Mutating a minibinder against a DUF4393 protein

The target was a DUF4393 domain-containing protein from the cyanobacterial family Nostocaceae. Its binding site was mostly helical, with hydrophobic side chains alongside a short loop and a few charged residues.

Target sequence: MDITPIITEILGNADKAGIGILIKALFEKEIIQISNLTRKKAAHLVETLKIILNKPNIKDIKPEKLIEKIEDIEDETLQPILENILIGNKNEVIRQQWINLLESAILGYSIHPIYIETLRLLDGIDANVLKFISDFRKEGNRLRNSEIEVALQQRKIENPTEEMVRDSLSNLVERGLCDVNNLQGKPRYSDMNSENIYISQFGKKFLFMVGEKSPES

Starting minibinder, 94 residues: SEFEESAKDFKAAKGNMSKDEVITLLVQLAANAFQAEGKSEEEKKELLALLEAVVTDGREDLINALKKNGFSDKQIKEIMSALRIMRREAKKLL

The predicted pose of the binder on its target:
Amino acid sequence: MDITPIITEILGNADKAGIGILIKALFEKEIIQISNLTRKKAAHLVETLKIILNKPNIKDIKPEKLIEKIEDIEDETLQPILENILIGNKNEVIRQQWINLLESAILGYSIHPIYIETLRLLDGIDANVLKFISDFRKEGNRLRNSEIEVALQQRKIENPTEEMVRDSLSNLVERGLCDVNNLQGKPRYSDMNSENIYISQFGKKFLFMVGEKSPES
Amino acid sequence: SEFEESAKDFKAAKGNMSKDEVITLLVQLAANAFQAEGKSEEEKKELLALLEAVVTDGREDLINALKKNGFSDKQIKEIMSALRIMRREAKKLL
């Protein structure tokens, strides 16, 4: 006996906010054949779907249309995003970035595999440094490594060091999220000075895809 | 195992579960029941044991948790009926 309709009814009744509608759509794509959905993975899924359903650009979408949007996401895109969400992440910035990437996919943005791979390769320090550089540069300010160290300390990263900042800047440059200004040849570790490091064009596109979205006009 | 841990925690809660905890349990059960055919014999037995803990042993605790969290009597009846069918179907796979 196929119990899929019964499972769908339970999920539809489980939450007035419509989490069941999203889970039903995920089951119908058959990608939720991800290995055993443990209690921890189920909790991560429920939390993520609650956050998604309250996003400004999602909350007013009618259920039928929301299902269509989820069905339109390519399995090759949705599966790796969902896997990373189910595993979870202790760093809040990275966890939110995975959720926002799922939102971008639901909204119909084309999610090139490079965005997924890039996000998978960042740690919590990288995510915080990248966001700080982006926010700080918008004001036209001169950026120093010490200001990044202070920002990391405010994010409860114990005893940030210049080496930690340089390691992170090196990784961000290696991933193409940042550029070193006026450098010829391959950047060296000693070139990891914030004064010369800027968000790249790819970095701006990346931050848009994993960032909070304003309501569409 | 993950199912044994879930059953133990459900039992210990004595129906004192938040809405998120109840929904998480229901999602866990639904997803794993959907995938039950592809599970190992051990996993199927553990899933059935969790279903027994929730549907039979802890029936009143689950009903009370659902009531406390704003589920209507109609919704509770539909959820409990679906869980009993899941248990029956999972048992057939063993």
């Amino acid at each position: 006996m196929d119990i899929t309709p019964i499972i769908t009814e339970i999920l539809g009744n489980a939450d007035k906010a419509g989490i069941g509608i999203l889970i039903k759509a995920l089951f119908e794509k058959e990608i939720i054949q991800i290995s055993n959905l443990t209690r921890k993975k189920a909790a991560h899924l429920v939390e993520t779907l609650k956050i998604i359903l309250n996003k400004p650009n999602i909350k007013d979408i009618k259920p039928e249309k929301l299902i269509e949007k989820i069905e339109d996401i390519e399995d090759e895109t949705l599966q790796p995003i969902l896997e990373n969400i189910l595993i979870g992440n202790k760093n809040e910035v990275i966890r939110q970035q995975w959720i926002n990437l799922l939102e971008s996919a639901i909204l119909g943005y084309s999610i090139h595999p490079i965005y997924i791979e890039t996000l998978r390769l960042l740690d919590g320090i990288d995510a915080n440094v990248l966001k700080f550089i982006s926010d700080f540069r918008k004001e036209g300010n001169r950026l120093r490594n010490s200001e990044i160290e202070v920002a990391l300390q405010q994010r409860k990263i114990e005893n940030p060091t210049e080496e930690m900042v340089r390691d992170s800047l090196s990784n961000l440059v290696e991933r193409g999220l940042c550029d070193v200004n006026n450098l010829q040849g391959k950047p060296r570790y000693s070139d990891m000075n914030s004064e010369n490091i800027y968000i790249s064009q790819f970095g701006k596109k990346f931050l848009f895809m994993v960032g909070e979205k304003s309501p569409e006009s | 195992s993950e199912f044994e841990e879930s059953a133990k925690d459900f039992k210990a809660a004595k129906g004192n579960m938040s809405k998120d905890e109840v929904i998480t349990l229901l999602v866990q059960l639904a997803a794993n029941a959907f995938q039950a055919e592809g599970k190992s014999e051990e996993e199927k037995k553990e899933l059935l044991a969790l279903l027994e803990a929730v549907v039979t042993d802890g029936r009143e605790d689950l009903i009370n948790a659902l009531k406390k969290n704003g589920f209507s009597d109609k919704q509770i009846k539909e959820i409990m009926s679906a869980l009993r069918i899941m248990r029956r179907e999972a048992k057939k796979l063993l």

The binder's second helix lay across the site, reaching target residues I7, I23, V46 and the loop from S35 to T38. Its first helix sat by target T38 and R39, and its fourth faced target I6 and I10. All structures and outcomes here were computed rather than measured, with each mutation judged by comparing predicted interfaces.

1. The I85→V candidate was predicted to bind about as well as the running best, which was the starting design. Valine is one carbon shorter than isoleucine, but from this spot in helix 4 it still rested against target I6. The mutation was not kept.

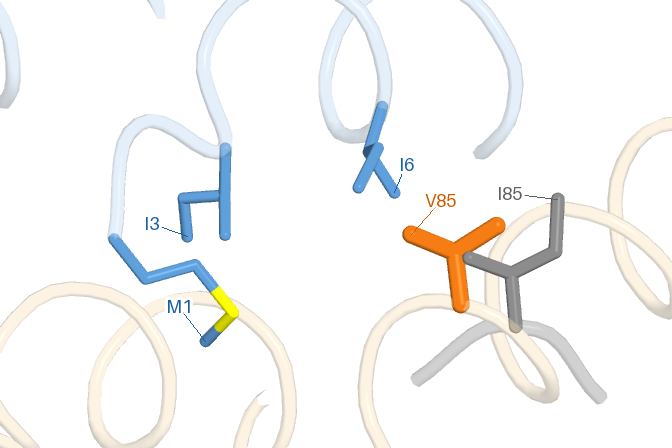
I85→V near target M1, I3 and I6, with the old side chain in gray, the new one in orange and target residues in blue. These views use one predicted model apiece and draw its polar contacts as dashes; some don't hold up in repeat predictions, and the text doesn't count them.

2. For A33→M, the takeaway was that modelled binding held steady. Alanine in helix 2 only grazed target I3, whereas the longer methionine settled against it. The extra hydrophobic contact brought no evident benefit, so alanine stayed.

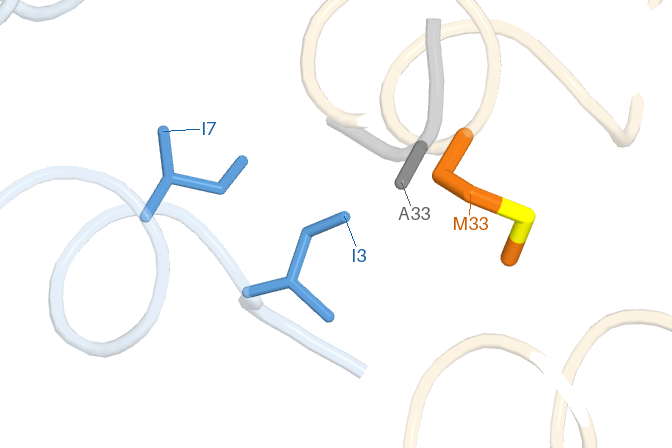
A33→M with target I3 and I7.

3. Carrying Q28→D, the binder was expected to attach far less firmly. Glutamine in helix 2 had lain against target R39, and the variant could not be placed reliably. Although aspartate might seem a natural partner for arginine, it may have been too short to replace that packing. Q28 was retained.

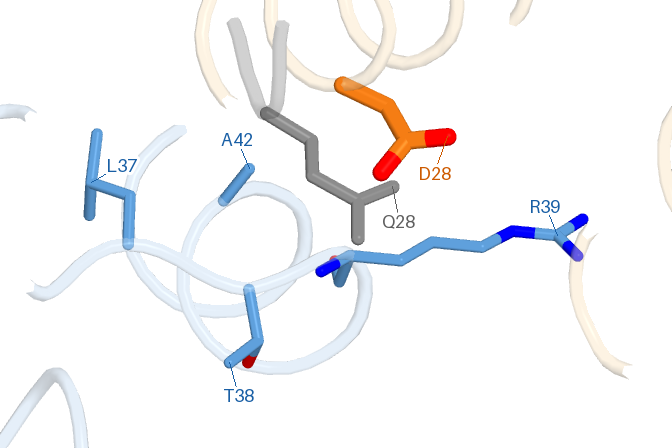
Q28→D with target L37, T38, R39 and A42.

4. The E78→K candidate's computed affinity seemed about the same as the running best's. Glutamate in helix 4 had hydrogen-bonded to target N13 while sitting near the similarly charged target E9. Lysine gave up that bond for a salt bridge with E9, and binder I23, T24 and I79 gained contacts with target L11, R39 and I10, respectively. The gains and the loss may have cancelled, and E78 stayed.

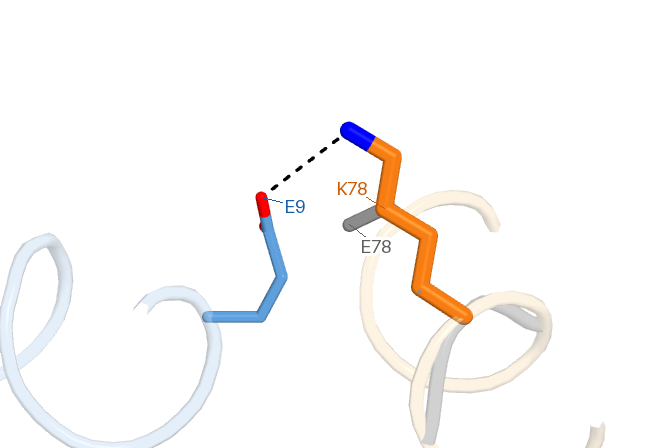
E78→K beside target E9, with the old binder laid onto the new pose.

5. The N32→Y candidate was predicted to bind about as avidly as the running best. Tyrosine preserved the hydrogen bond from this helix 2 position to the backbone of target L37. Elsewhere, binder V27 lost touch with target V46, and binder Q35 lost its bond to the backbone of target I32, apparently at little cost. Tyrosine was not adopted.

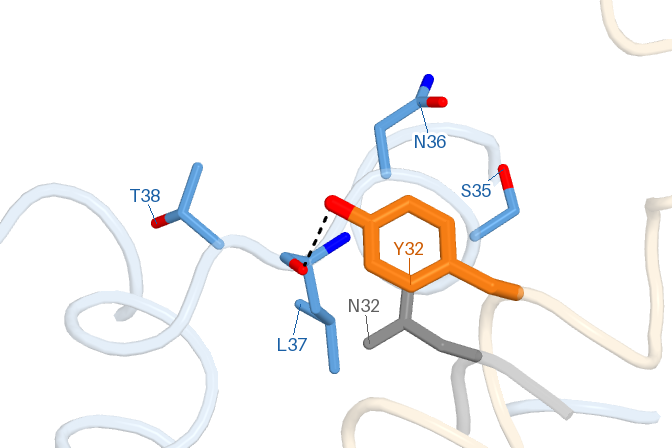
N32→Y with target S35, N36, L37 and T38.

6. The upshot of I23→V was that predicted binding hardly moved. Isoleucine in helix 2 touched target A14 and V46, while the smaller valine reached only V46. The A14 contact thus looked dispensable, but the running best stayed as it was.

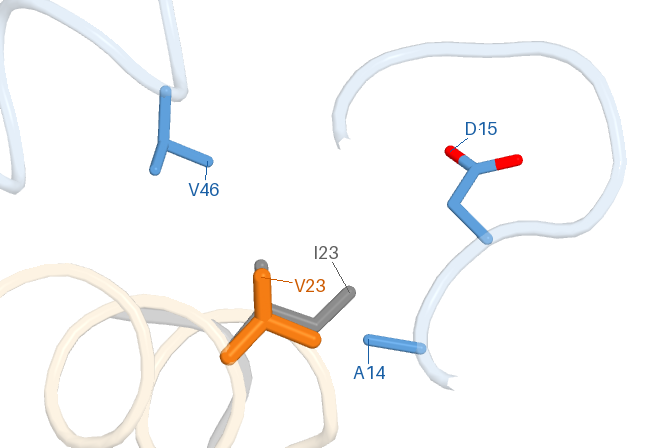
I23→V with target A14, D15 and V46.

7. With I79→N, the binder was expected to hold on far more weakly. Isoleucine in helix 4 had only brushed target I10, yet the variant had no dependable pose. So light a contact does not explain the drop, though a polar side chain here may have disturbed the binder's own hydrophobic packing. I79 was retained.

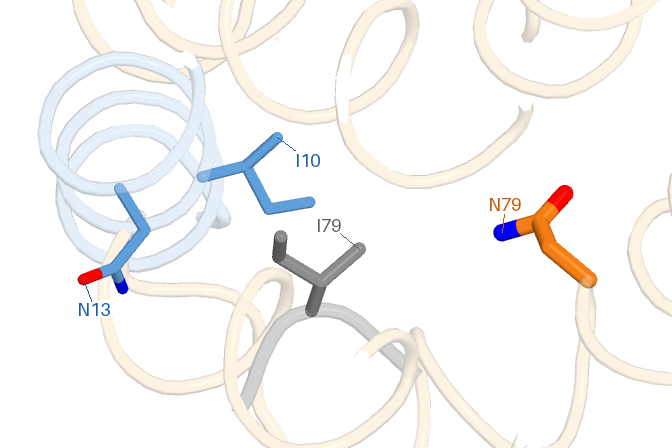
I79→N near target I10 and N13, with the variant laid onto the earlier design's pose.

8. The modelled affinity of M86→V appeared level with that of the running best. Methionine in helix 4 had leaned on target I10, whereas valine only skimmed target I3, I6 and I10. Methionine's full reach seemed unnecessary, but shortening it gained nothing and M86 stayed.

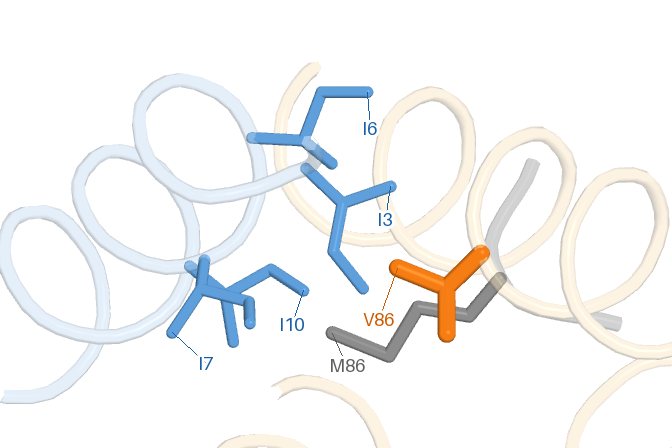
M86→V with target I3, I6, I7 and I10.

9. The E5→I candidate was predicted to bind far less avidly than the running best. Glutamate in helix 1 had formed a salt bridge with target R39, which isoleucine cannot do, and no trustworthy placement emerged for the variant. Losing a negative charge beside that arginine was a plausible cause. E5 was kept.

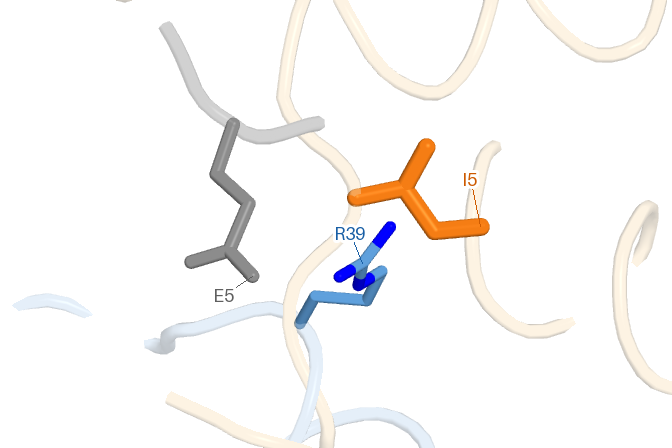
E5→I near target R39, with the variant laid onto the earlier design's pose.

10. For N32→F, the result was that computed binding held steady. Phenylalanine has no side-chain group to hydrogen-bond with the backbone of target L37, and it made no consistent target contact. Since asparagine, tyrosine and phenylalanine fared alike, that bond probably contributed little. Asparagine remained.

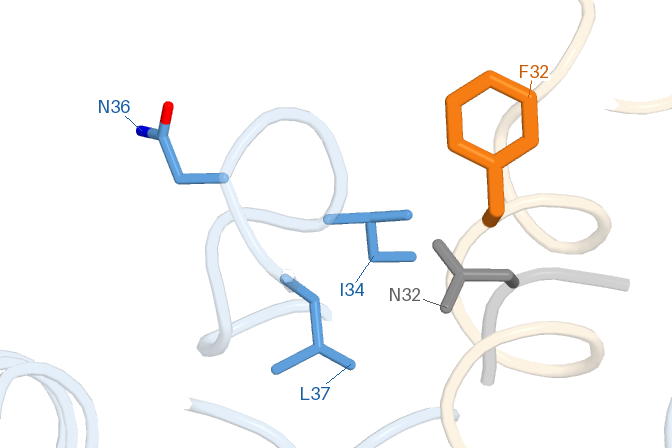
N32→F with target I34, N36 and L37.

11. Bearing M86→E, the binder was expected to attach far less firmly. Methionine had rested on target I10, but with glutamate the complex could not be modelled with confidence. Valine had been tolerated here, so the likelier problem was putting a charge among the target's isoleucines. The mutation was dropped.

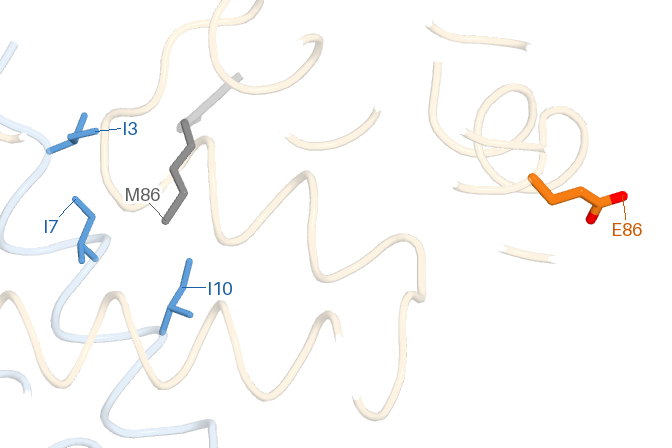
M86→E near target I3, I7 and I10, with the variant laid onto the earlier design's pose.

12. The predicted affinity of E78→S seemed much the same as the running best's. Serine removed both the repulsion with target E9 and the hydrogen bond to target N13, and only grazed target I10. Binder I79 gained contact with I10, while binder Q35 lost its bond to the backbone of target I32. With acidic, basic and small polar side chains performing alike, position 78 looked permissive. E78 stayed.

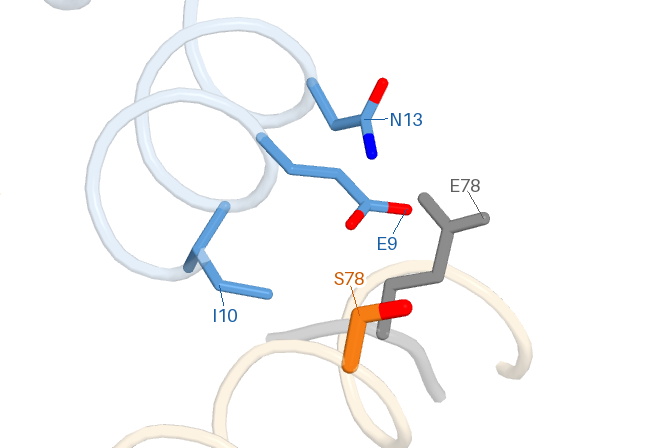
E78→S with target E9, I10 and N13.

13. The Q35→N candidate was predicted to bind more avidly than the running best. Glutamine in helix 2 had hydrogen-bonded to the backbone of target I32 and I34. The shorter asparagine lay against target S35 instead, and the pose shifted. Binder I23 met target I19, and binder E78 and I79 settled onto target I10. Binder E78 also left the like charge of target E9, while binder V27 lost target V46. The gain may have come from this broader reseating. The candidate became the running best.

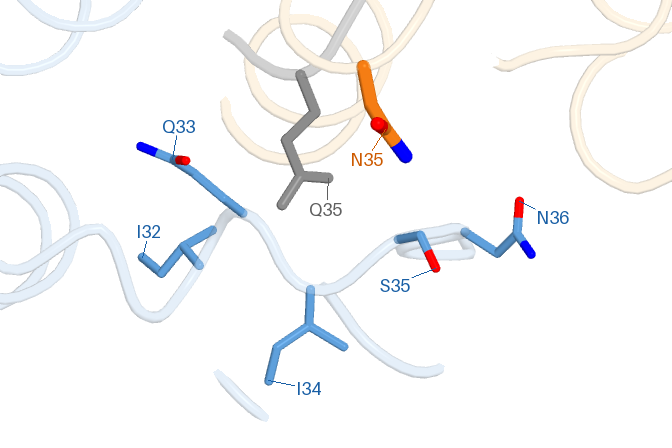
Q35→N with target I32, Q33, I34, S35 and N36.

14. For E2→D, added on top of Q35→N, the takeaway was that modelled binding improved greatly. Both glutamate and aspartate in helix 1 contacted target T38, but aspartate also hydrogen-bonded to the backbone of target R39. The shorter side chain probably positioned the same charge better for accepting that bond. Binder A82 also gained contact with target I6. This mutation was carried forward too.

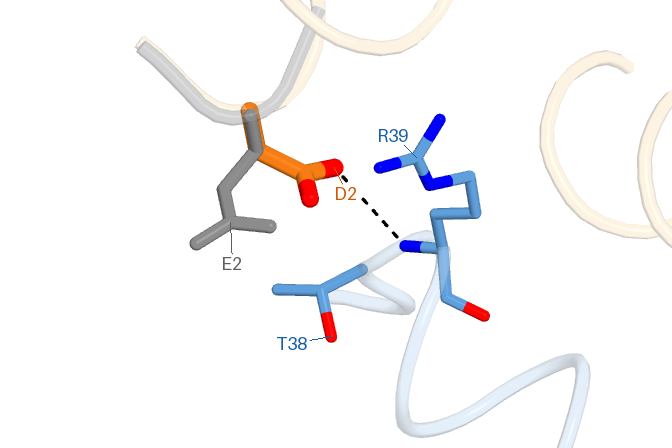
E2→D with target T38 and R39.

15. Carrying L26→P, the binder was expected to attach far less firmly than the running best. Leucine in helix 2 had nestled against target I7 and L11, and the variant found no reliable pose. Proline lacks the backbone hydrogen that a helix needs, so it likely distorted this central helix as well as removing hydrophobic packing. L26 was retained.

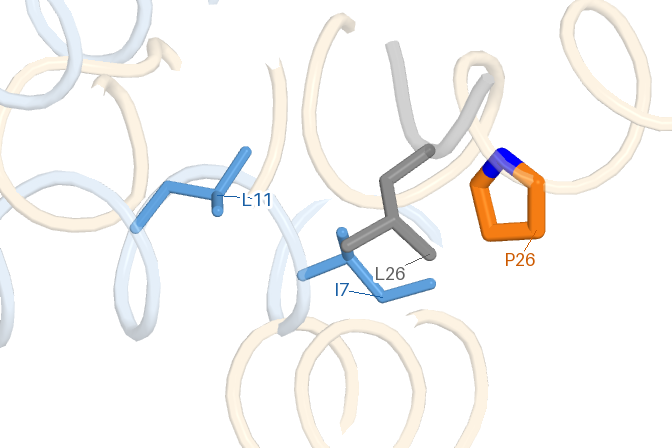
L26→P near target I7 and L11, with the variant laid onto the earlier design's pose.

The best design overall combined Q35→N and E2→D. Its interface was modelled with confidence, and it was predicted to bind far better than the start.

Final sequence: SDFEESAKDFKAAKGNMSKDEVITLLVQLAANAFNAEGKSEEEKKELLALLEAVVTDGREDLINALKKNGFSDKQIKEIMSALRIMRREAKKLL

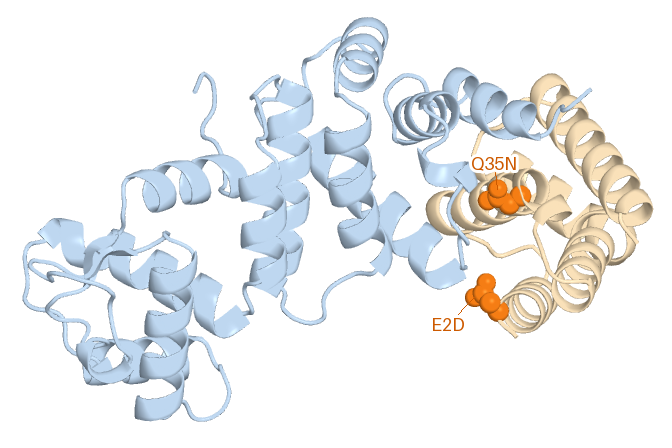
The whole final complex, with the target in pale blue, the binder in pale orange and the side chains changed by E2→D and Q35→N as orange spheres.

The predictions favor a binder that covers the target's hydrophobic helices with nonpolar side chains. In the final model, binder I23, L26 and V27 together met target I7, L11, I19 and I23, while binder I79, A82, L83 and M86 covered target I6, I7 and I10. On the starting design, valine was tolerated at binder positions 23, 85 and 86, and extra bulk at 32 or 33 added nothing.

Around that patch, they favor polar side chains of suitable length: aspartate at binder position 2 for the backbone of target R39, glutamine at 28 to lie along target T38 and R39, and asparagine at 35, which in the final model bonded to the backbone of target Q33 and S35. Binder D9, K19 and D20 paired with target R39, D15 and K50, respectively, though none of the three was varied. Glutamate is also worth keeping at binder position 5, even though its salt bridge was absent from the final model. The binder changes to avoid, by these predictions, are a hydrophobic replacement at 5, proline at 26, aspartate at 28, a polar side chain at 79 and a negative charge at 86.